Editing a minibinder against endoribonuclease YbeY

The target was endoribonuclease YbeY from Peptoniphilaceae.

Target sequence: MIIQISNRQEDFQIDDELTSDIEKSIRICLLQELNDDNYEISLSFVSESEIRKLNSDYRDKDSVTDVLSFPLDDDFAIQTNLLGDIIICCKRAIEQAKEYNHSIKREIVYLVVHSMFHLLGYDHIDESDRIIMRNKEKSALKEIGIYKDEEFK

Starting binder sequence: QDYIIFIFYSPETGTLSARLFAKGVIIIFRIDVDTDEPPEVIYSKRKPKVSDERFEELAEILAEALLEAREEVREALQ

Folding the sequences together gives this model.
Amino acid sequence: MIIQISNRQEDFQIDDELTSDIEKSIRICLLQELNDDNYEISLSFVSESEIRKLNSDYRDKDSVTDVLSFPLDDDFAIQTNLLGDIIICCKRAIEQAKEYNHSIKREIVYLVVHSMFHLLGYDHIDESDRIIMRNKEKSALKEIGIYKDEEFK
Amino acid sequence: QDYIIFIFYSPETGTLSARLFAKGVIIIFRIDVDTDEPPEVIYSKRKPKVSDERFEELAEILAEALLEAREEVREALQ
Repeated sequence: MIIQISNRQEDFQIDDELTSDIEKSIRICLLQELNDDNYEISLSFVSESEIRKLNSDYRDKDSVTDVLSFPLDDDFAIQTNLLGDIIICCKRAIEQAKEYNHSIKREIVYLVVHSMFHLLGYDHIDESDRIIMRNKEKSALKEIGIYKDEEFK
Repeated sequence: QDYIIFIFYSPETGTLSARLFAKGVIIIFRIDVDTDEPPEVIYSKRKPKVSDERFEELAEILAEALLEAREEVREALQ
């Protein structure tokens, strides 16, 4: 398993403890869904302006968002274990952690897990797809040790 | 600027990789820090409306950024 991390923002310090928790959490997602952790993921922490530009260019939404996921199209991959890219806006994660009354580190790990299921091909367009994805997220969050029943109901 | 570049160094594999995101274009290159080999294409995708000239321009920008990053890593390891 290879996790490539780039920090391009100053709103929140990305320390070794958080990096370690992210790596553990990604491995748990990979083992749960693929029974194999021989994959590569890139993770970037960006400013509001950078994620707004990406959201505008790729989602046609000129607004800040908390996370973007870019799964690789298998038809264009050249014999690579790279699943895709996760891009997190730390300032939005700070605001959401305050709103949801938990730590910023927990919010960031949650966003990473949520994004991993998108990279693995899950979707929440339909109600049934949403239920399936949410149950799988719940299972991963329980193993990681950050799941709270009262937050998922 | 009308693109964003993310660059990643892996000491474990001795490689640099980079992603360029521009409207309608995603390019991923990789390069070994310890060799003089040119960047390897890992992934490239463009929407049909993106011209060959625009795509080649973005690819050259990414390759140059990655080569500069390689020199910076080499200097830091001296």

Every structure and every effect on binding described here came from a computational prediction, and none was measured.

The first mutant was V25S, at a third-strand valine whose backbone hydrogen-bonded to target Tyr58. Introduced into the starting design, it produced a predicted gain in binding and became the current lead. Ser25 kept the bond, and the backbone of binder Gly24 also reached Tyr58, so serine may have helped the adjoining loop settle.

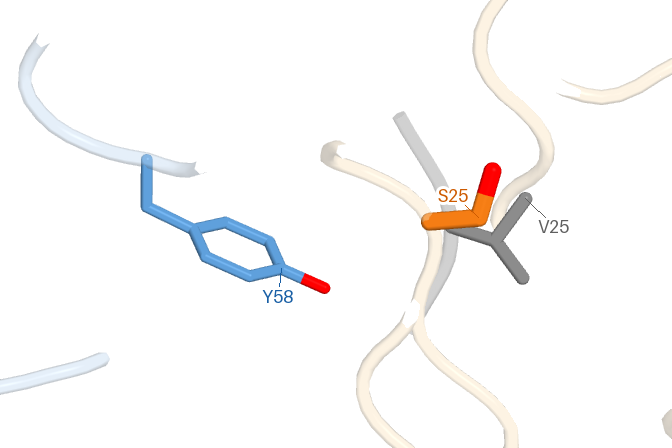
V25S beside target Tyr58, with the old side chain gray, the new one orange and the target's residues blue. Only one of the repeated predictions is pictured each time, with dashes for its possible hydrogen bonds; the text goes by what most predictions agree on, which may be fewer bonds.

F6W changed a first-strand phenylalanine that lay against target Arg8, Ser44, Val46, Leu54 and Ile87. Given this edit, the binder was expected to bind worse, and it was dropped. Tryptophan touched the same residues, but binder Ile5 lost its backbone bond to target Arg8, suggesting that the larger ring displaced the strand.

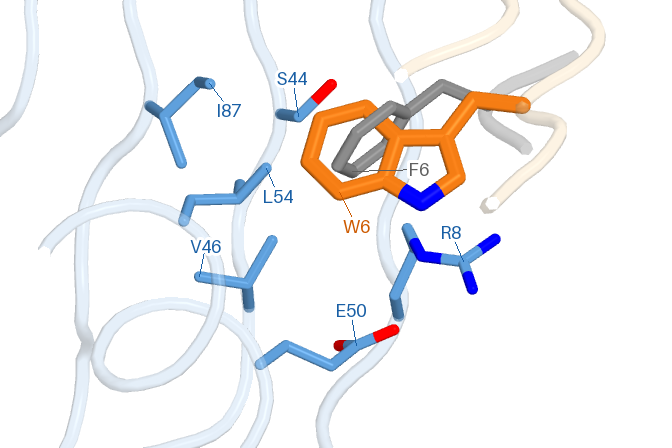
F6W among target Arg8, Ser44, Val46, Glu50, Leu54 and Ile87.

In F8Y+I42V, binder Phe8 had covered target Gln4, Ile5, Ser6 and Ser42, while binder Ile42 had grazed target Phe76 and Leu82. The pair rendered the binder far less potent in the prediction and was discarded. Tyr8 added a hydrogen bond to target Ser44, and Val42 paired its backbone with target Ile78 and touched Thr80. These added contacts did not explain the loss.

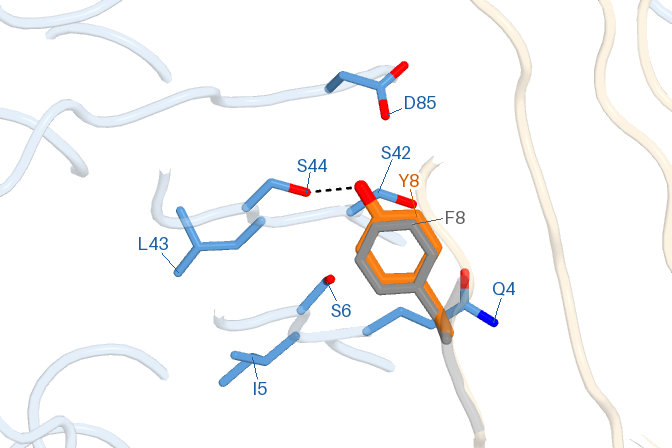
F8Y with target Gln4, Ile5, Ser6, Ser42, Leu43, Ser44 and Asp85.

F8Y+K45D combined the same Phe8 edit with one at binder Lys45, which formed a salt bridge to target Asp73. The computed verdict was strongly destabilizing for binding, so the current lead stood. Tyr8 again bonded to target Ser44, while Asp45 only brushed target Phe76. Reversing the charge near Asp73 plausibly hurt, although the tyrosine may have contributed.

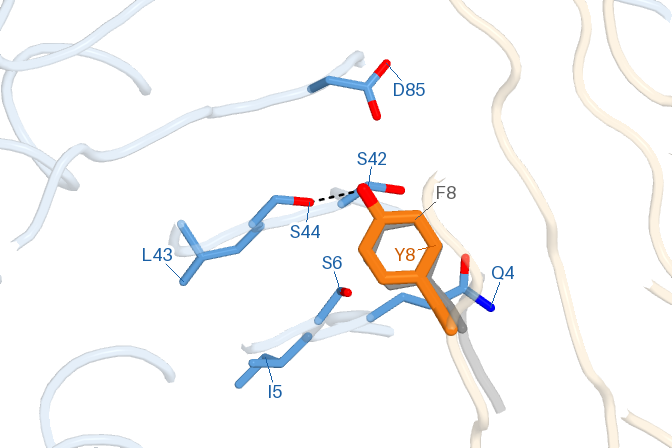
F8Y in this pair, with target Gln4, Ile5, Ser6, Ser42, Leu43, Ser44 and Asp85.

I42A shortened the fourth-strand isoleucine that skimmed target Phe76 and Leu82. In the current lead it produced a large predicted loss in binding and was not kept. Ala42 settled against target Phe76 and Ile78, but binder Arg19, Gly24 and Tyr43 each lost contact elsewhere. The isoleucine's bulk may have helped set how the whole binder sat.

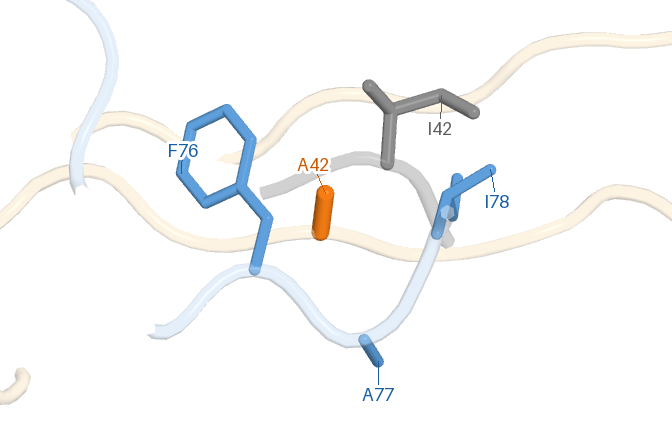
I42A near target Phe76, Ala77 and Ile78, with the old binder laid onto the new pose.

K45A removed the binder lysine that paired with target Asp73. With this edit alone, the binder was expected to bind worse, and lysine stayed. Ala45 touched target Asp75, but the salt bridge was gone, as was the hydrogen bond from binder Tyr43 to Asp73. This acidic target loop appeared to prefer a positive partner.

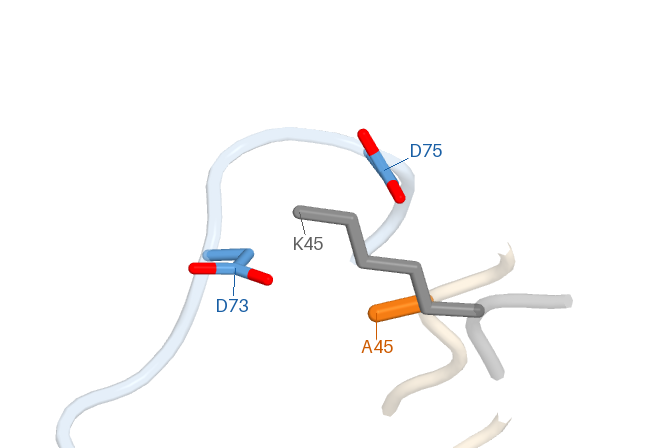
K45A with target Asp73 and Asp75.

I5Q+G24M changed binder residues that bonded through their backbones, Ile5 to target Arg8 and Gly24 to target Tyr58. It made the modelled binding far weaker and was set aside. Both bonds survived, and Met24 even leaned on Tyr58, so the contacts offered no explanation. The loop may have needed glycine's flexibility, but neither edit was isolated.

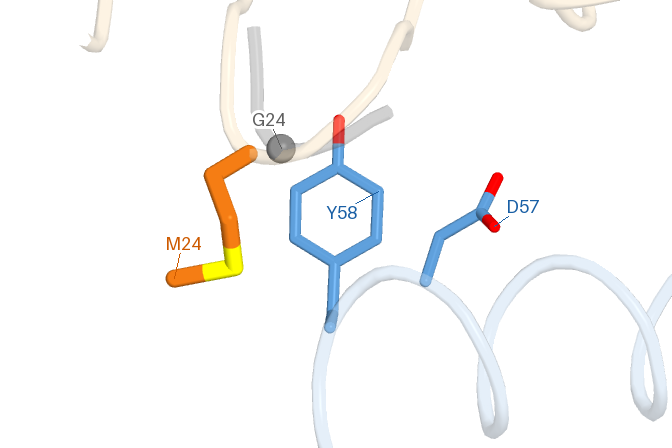
G24M with target Asp57 and Tyr58.

Y43I replaced a fourth-strand tyrosine that rested on target Leu72 and Phe76 and hydrogen-bonded to Asp73. The prediction classed it as strongly destabilizing for binding, and it went no further. Ile43 hardly reached Phe76, and binder Lys45 lost its salt bridge. A short, branched side chain probably could not span this target loop as the ring had.

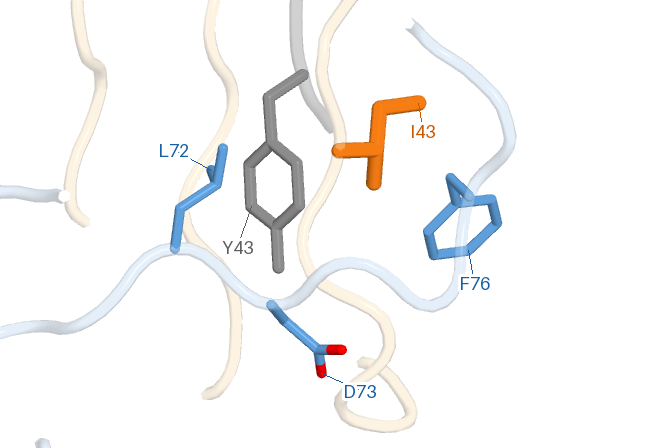
Y43I with target Leu72, Asp73 and Phe76.

T35S altered a binder loop threonine that had no lasting contact with the target. Introduced into the current lead, it produced a computed gain in binding and was carried forward alongside V25S. Ser35 made no steady contact either, and binder Tyr43 and Lys45 gave up some contact with target Asp73, so the interface did not account for the gain.

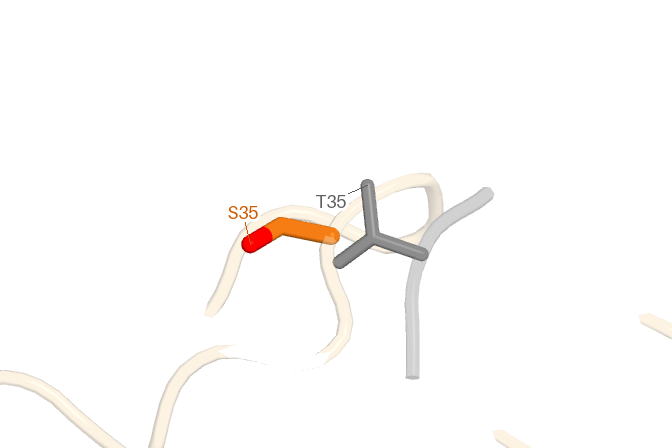
T35S, with no target residue close enough to draw.

In S44D+K45A, binder Ser44 had paired its backbone with target Phe76, and binder Lys45 had touched that residue while bridging to target Asp73. Given both edits, the binder was predicted to bind worse, and neither was retained. Asp44 and Ala45 preserved the Phe76 contacts. The missing salt bridge was the likely cost, in line with K45A alone.

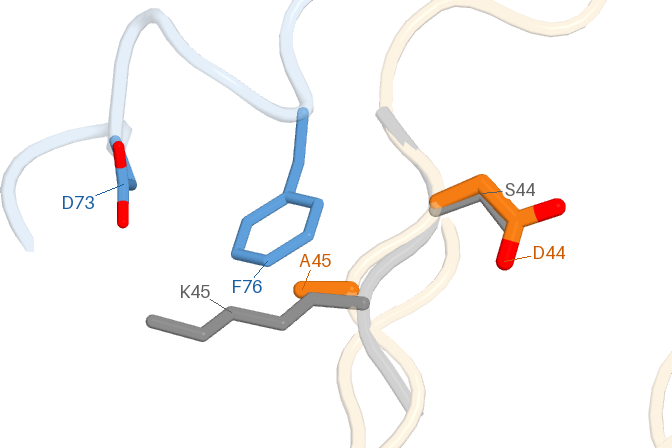
S44D+K45A with target Asp73 and Phe76.

F21Y+K45L changed the same lysine and binder Phe21, which nestled among target Leu54, Tyr58, Phe70 and Asp85. The pair left the binder much less potent by prediction and was rejected. Tyr21 hydrogen-bonded to Asp85 but left Leu54 and Tyr58, and binder Ala22 and Gly24 lost their backbone bonds to Tyr58. Leu45 kept only target Phe76. The hydroxyl may have pulled the ring aside, compounding the lost charge.

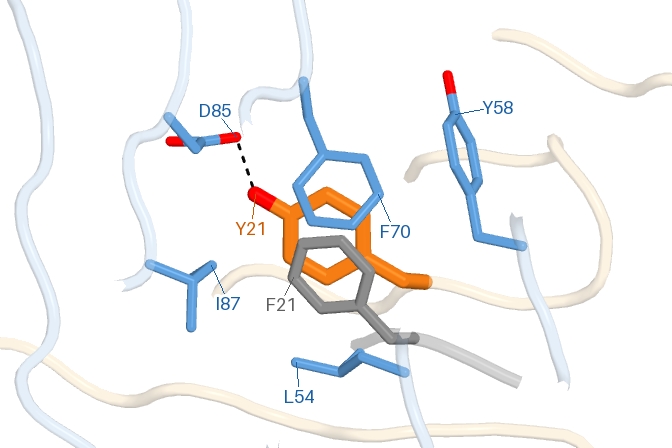
F21Y among target Leu54, Tyr58, Phe70, Asp85 and Ile87.

S10I+A22S involved binder Ser10, which just reached target Ile2, and binder Ala22, whose backbone bonded to target Tyr58. The computed verdict was stabilizing for binding, and both edits joined the current lead. Ile10 lay against target Ile2 and Gln4, while Ser22 kept the backbone bond. Added hydrophobic contact along the target strand was a plausible reason, though the edits were never separated.

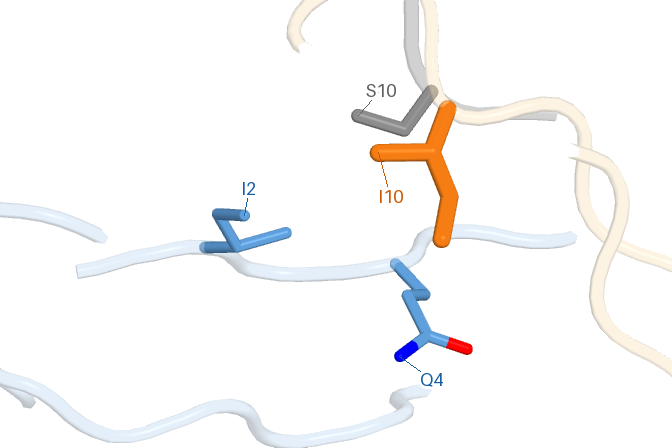
S10I with target Ile2 and Gln4.

I42A was then tried in this background, where binder Ile42 paired its backbone with target Ile78 and rested on Thr80. It produced a large predicted loss in binding and was again dropped. Ala42 scarcely met Ile78, binder Ser44 lost its pairing with target Phe76, and binder Lys45 lost its salt bridge. The isoleucine seemed to keep the fourth strand aligned with the target loop.

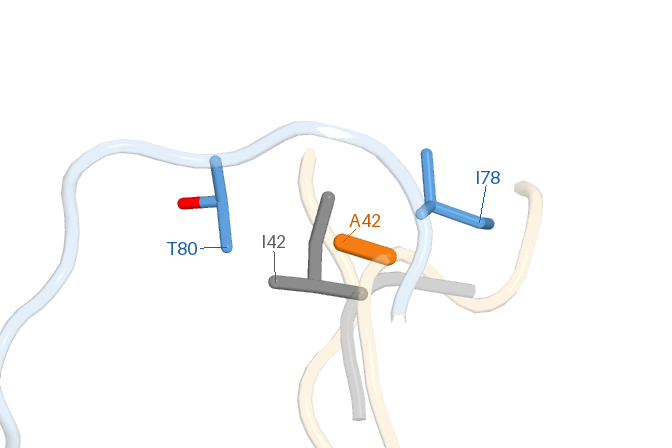
I42A with target Ile78 and Thr80.

F8A+F21L removed the binder rings that covered target Gln4, Ile5, Ser6 and Ser42 on one hand and Leu54, Tyr58, Phe70 and Asp85 on the other. This mutant was expected to bind far worse and was discarded. Its placement was too uncertain to read contacts from. Losing so much aromatic surface probably mattered, but each edit's share was unknown.

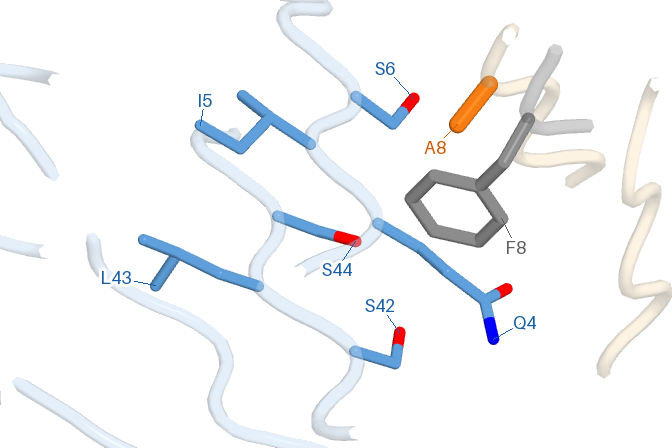
F8A with target Gln4, Ile5, Ser6, Ser42, Leu43 and Ser44.

R19Y+K45I replaced binder Arg19, which hydrogen-bonded to target Gln4 and bridged to Asp85, and binder Lys45, the partner of target Asp73 and Phe76. It rendered predicted binding far weaker, leaving the current lead unchanged. No reliable bound arrangement emerged. Stripping positive charges that faced target aspartates was a reasonable suspect.

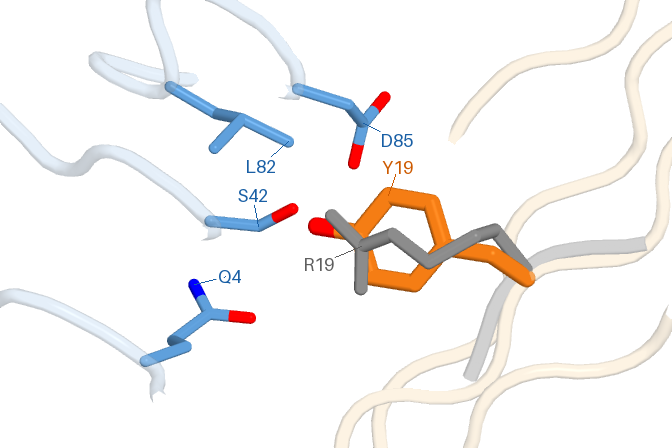
R19Y near target Gln4, Ser42, Leu82 and Asp85, with the mutant laid onto the earlier design's pose.

Y43W+K45T changed that lysine again, along with binder Tyr43, which lay across target Leu72, Asp73, Phe76 and Ala77 and bonded to the Asp73 backbone. The pair was computed to be strongly destabilizing for binding and was not adopted. Trp43 reproduced the tyrosine's contacts, but Thr45 held none steadily, and binder Val41 and Ser44 lost their interactions with target Ile78 and Phe76. The missing charge, the larger ring or both may have loosened the strand.

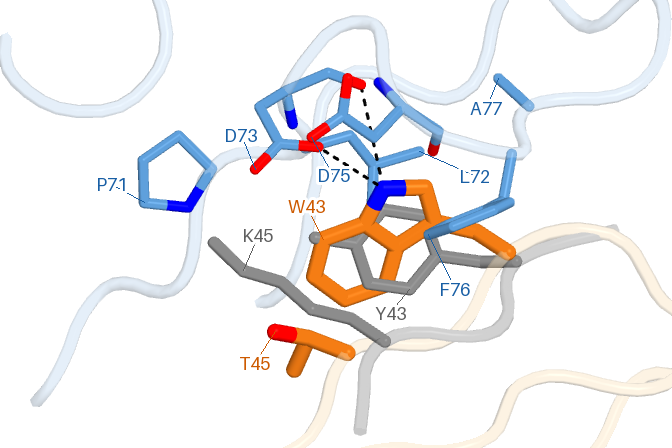
Y43W+K45T with target Pro71, Leu72, Asp73, Asp75, Phe76 and Ala77.

G24P replaced the binder loop glycine whose backbone bonded to target Tyr58. Placed in the current lead, it produced a large modelled loss in binding, so glycine stayed. Pro24 only brushed Tyr58, although the backbone of binder Lys23 picked up a bond to it. As with the mutant containing methionine here, the loop may have needed a shape that glycine adopts most easily.

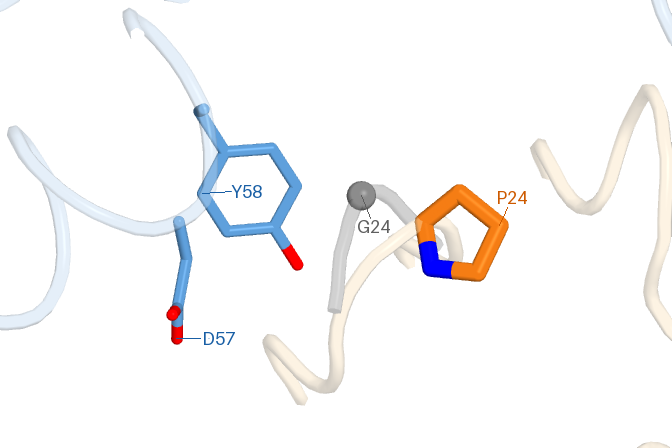
G24P with target Asp57 and Tyr58.

R30L changed a third-strand arginine that formed a salt bridge with target Glu40. Given this edit, the binder was expected to bind far worse, and arginine was retained. Leu30 found no stable partner, and binder Phe21 and Ser44 lost their interactions with target Asp85 and Phe76, respectively. The charge pair probably helped steady the wider interface.

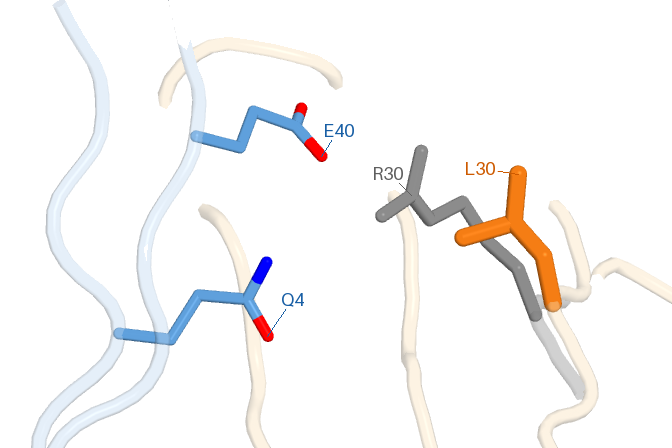
R30L with target Gln4 and Glu40.

In I5M+K23M, binder Ile5 had bonded through its backbone to target Arg8, and binder Lys23 had lightly touched target Asp57 and Tyr58. The pair left predicted binding about the same and was not carried forward. Both methionines behaved like the residues they replaced, presumably because neither side chain did much at the interface.

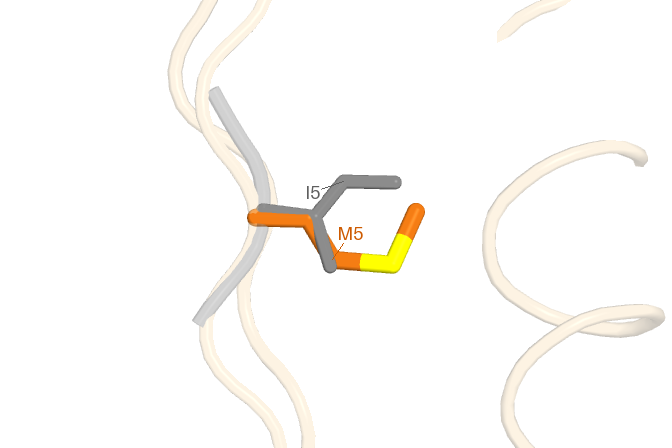
I5M, with no target residue close enough to draw.

The best design overall was S10I+A22S+V25S+T35S. It was predicted to bind far better than the start, and its interface was modelled with confidence.

Final binder sequence: QDYIIFIFYIPETGTLSARLFSKGSIIIFRIDVDSDEPPEVIYSKRKPKVSDERFEELAEILAEALLEAREEVREALQ

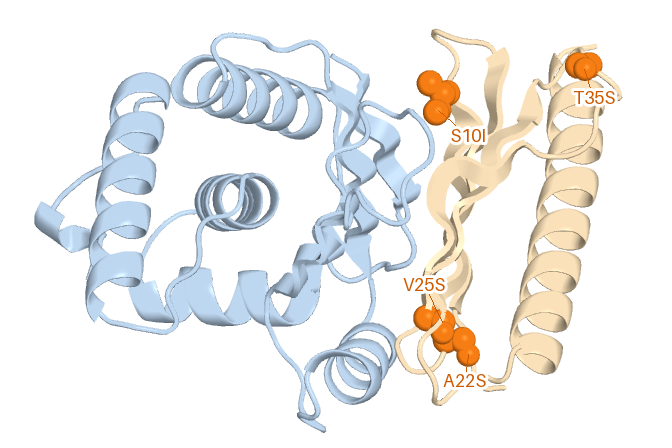
The final complex, with the target pale blue, the binder pale orange and the side chains that differ from the start as orange spheres.

For this target, the predictions favored a binder sheet combining hydrophobic contacts with well-placed positive charges. Binder Phe6, Phe8 and Ile10 covered the target's strands, Phe21 sat against target Leu54, Tyr58 and Phe70, and binder Ile42 and Tyr43 held the target loop from Leu72 to Thr80, helped by backbone pairing. Binder Arg19, Arg30 and Lys45 met target Asp85, Glu40 and Asp73, respectively, with single edits supporting the latter two. Near target Tyr58, the favored binder residues were small ones that bonded through the backbone: Ser22, Gly24 and Ser25. Serine was also preferred at binder position 35, for no evident reason.

The predictions argued against removing those charges, enlarging binder Phe6, trimming Ile42 to alanine, swapping the Tyr43 ring for isoleucine or putting proline at position 24. Tyrosine at binder position 8 or 21 appeared only in poorly faring pairs, so that warning was less certain, but those mutants showed that an extra hydrogen bond did not guarantee better predicted binding.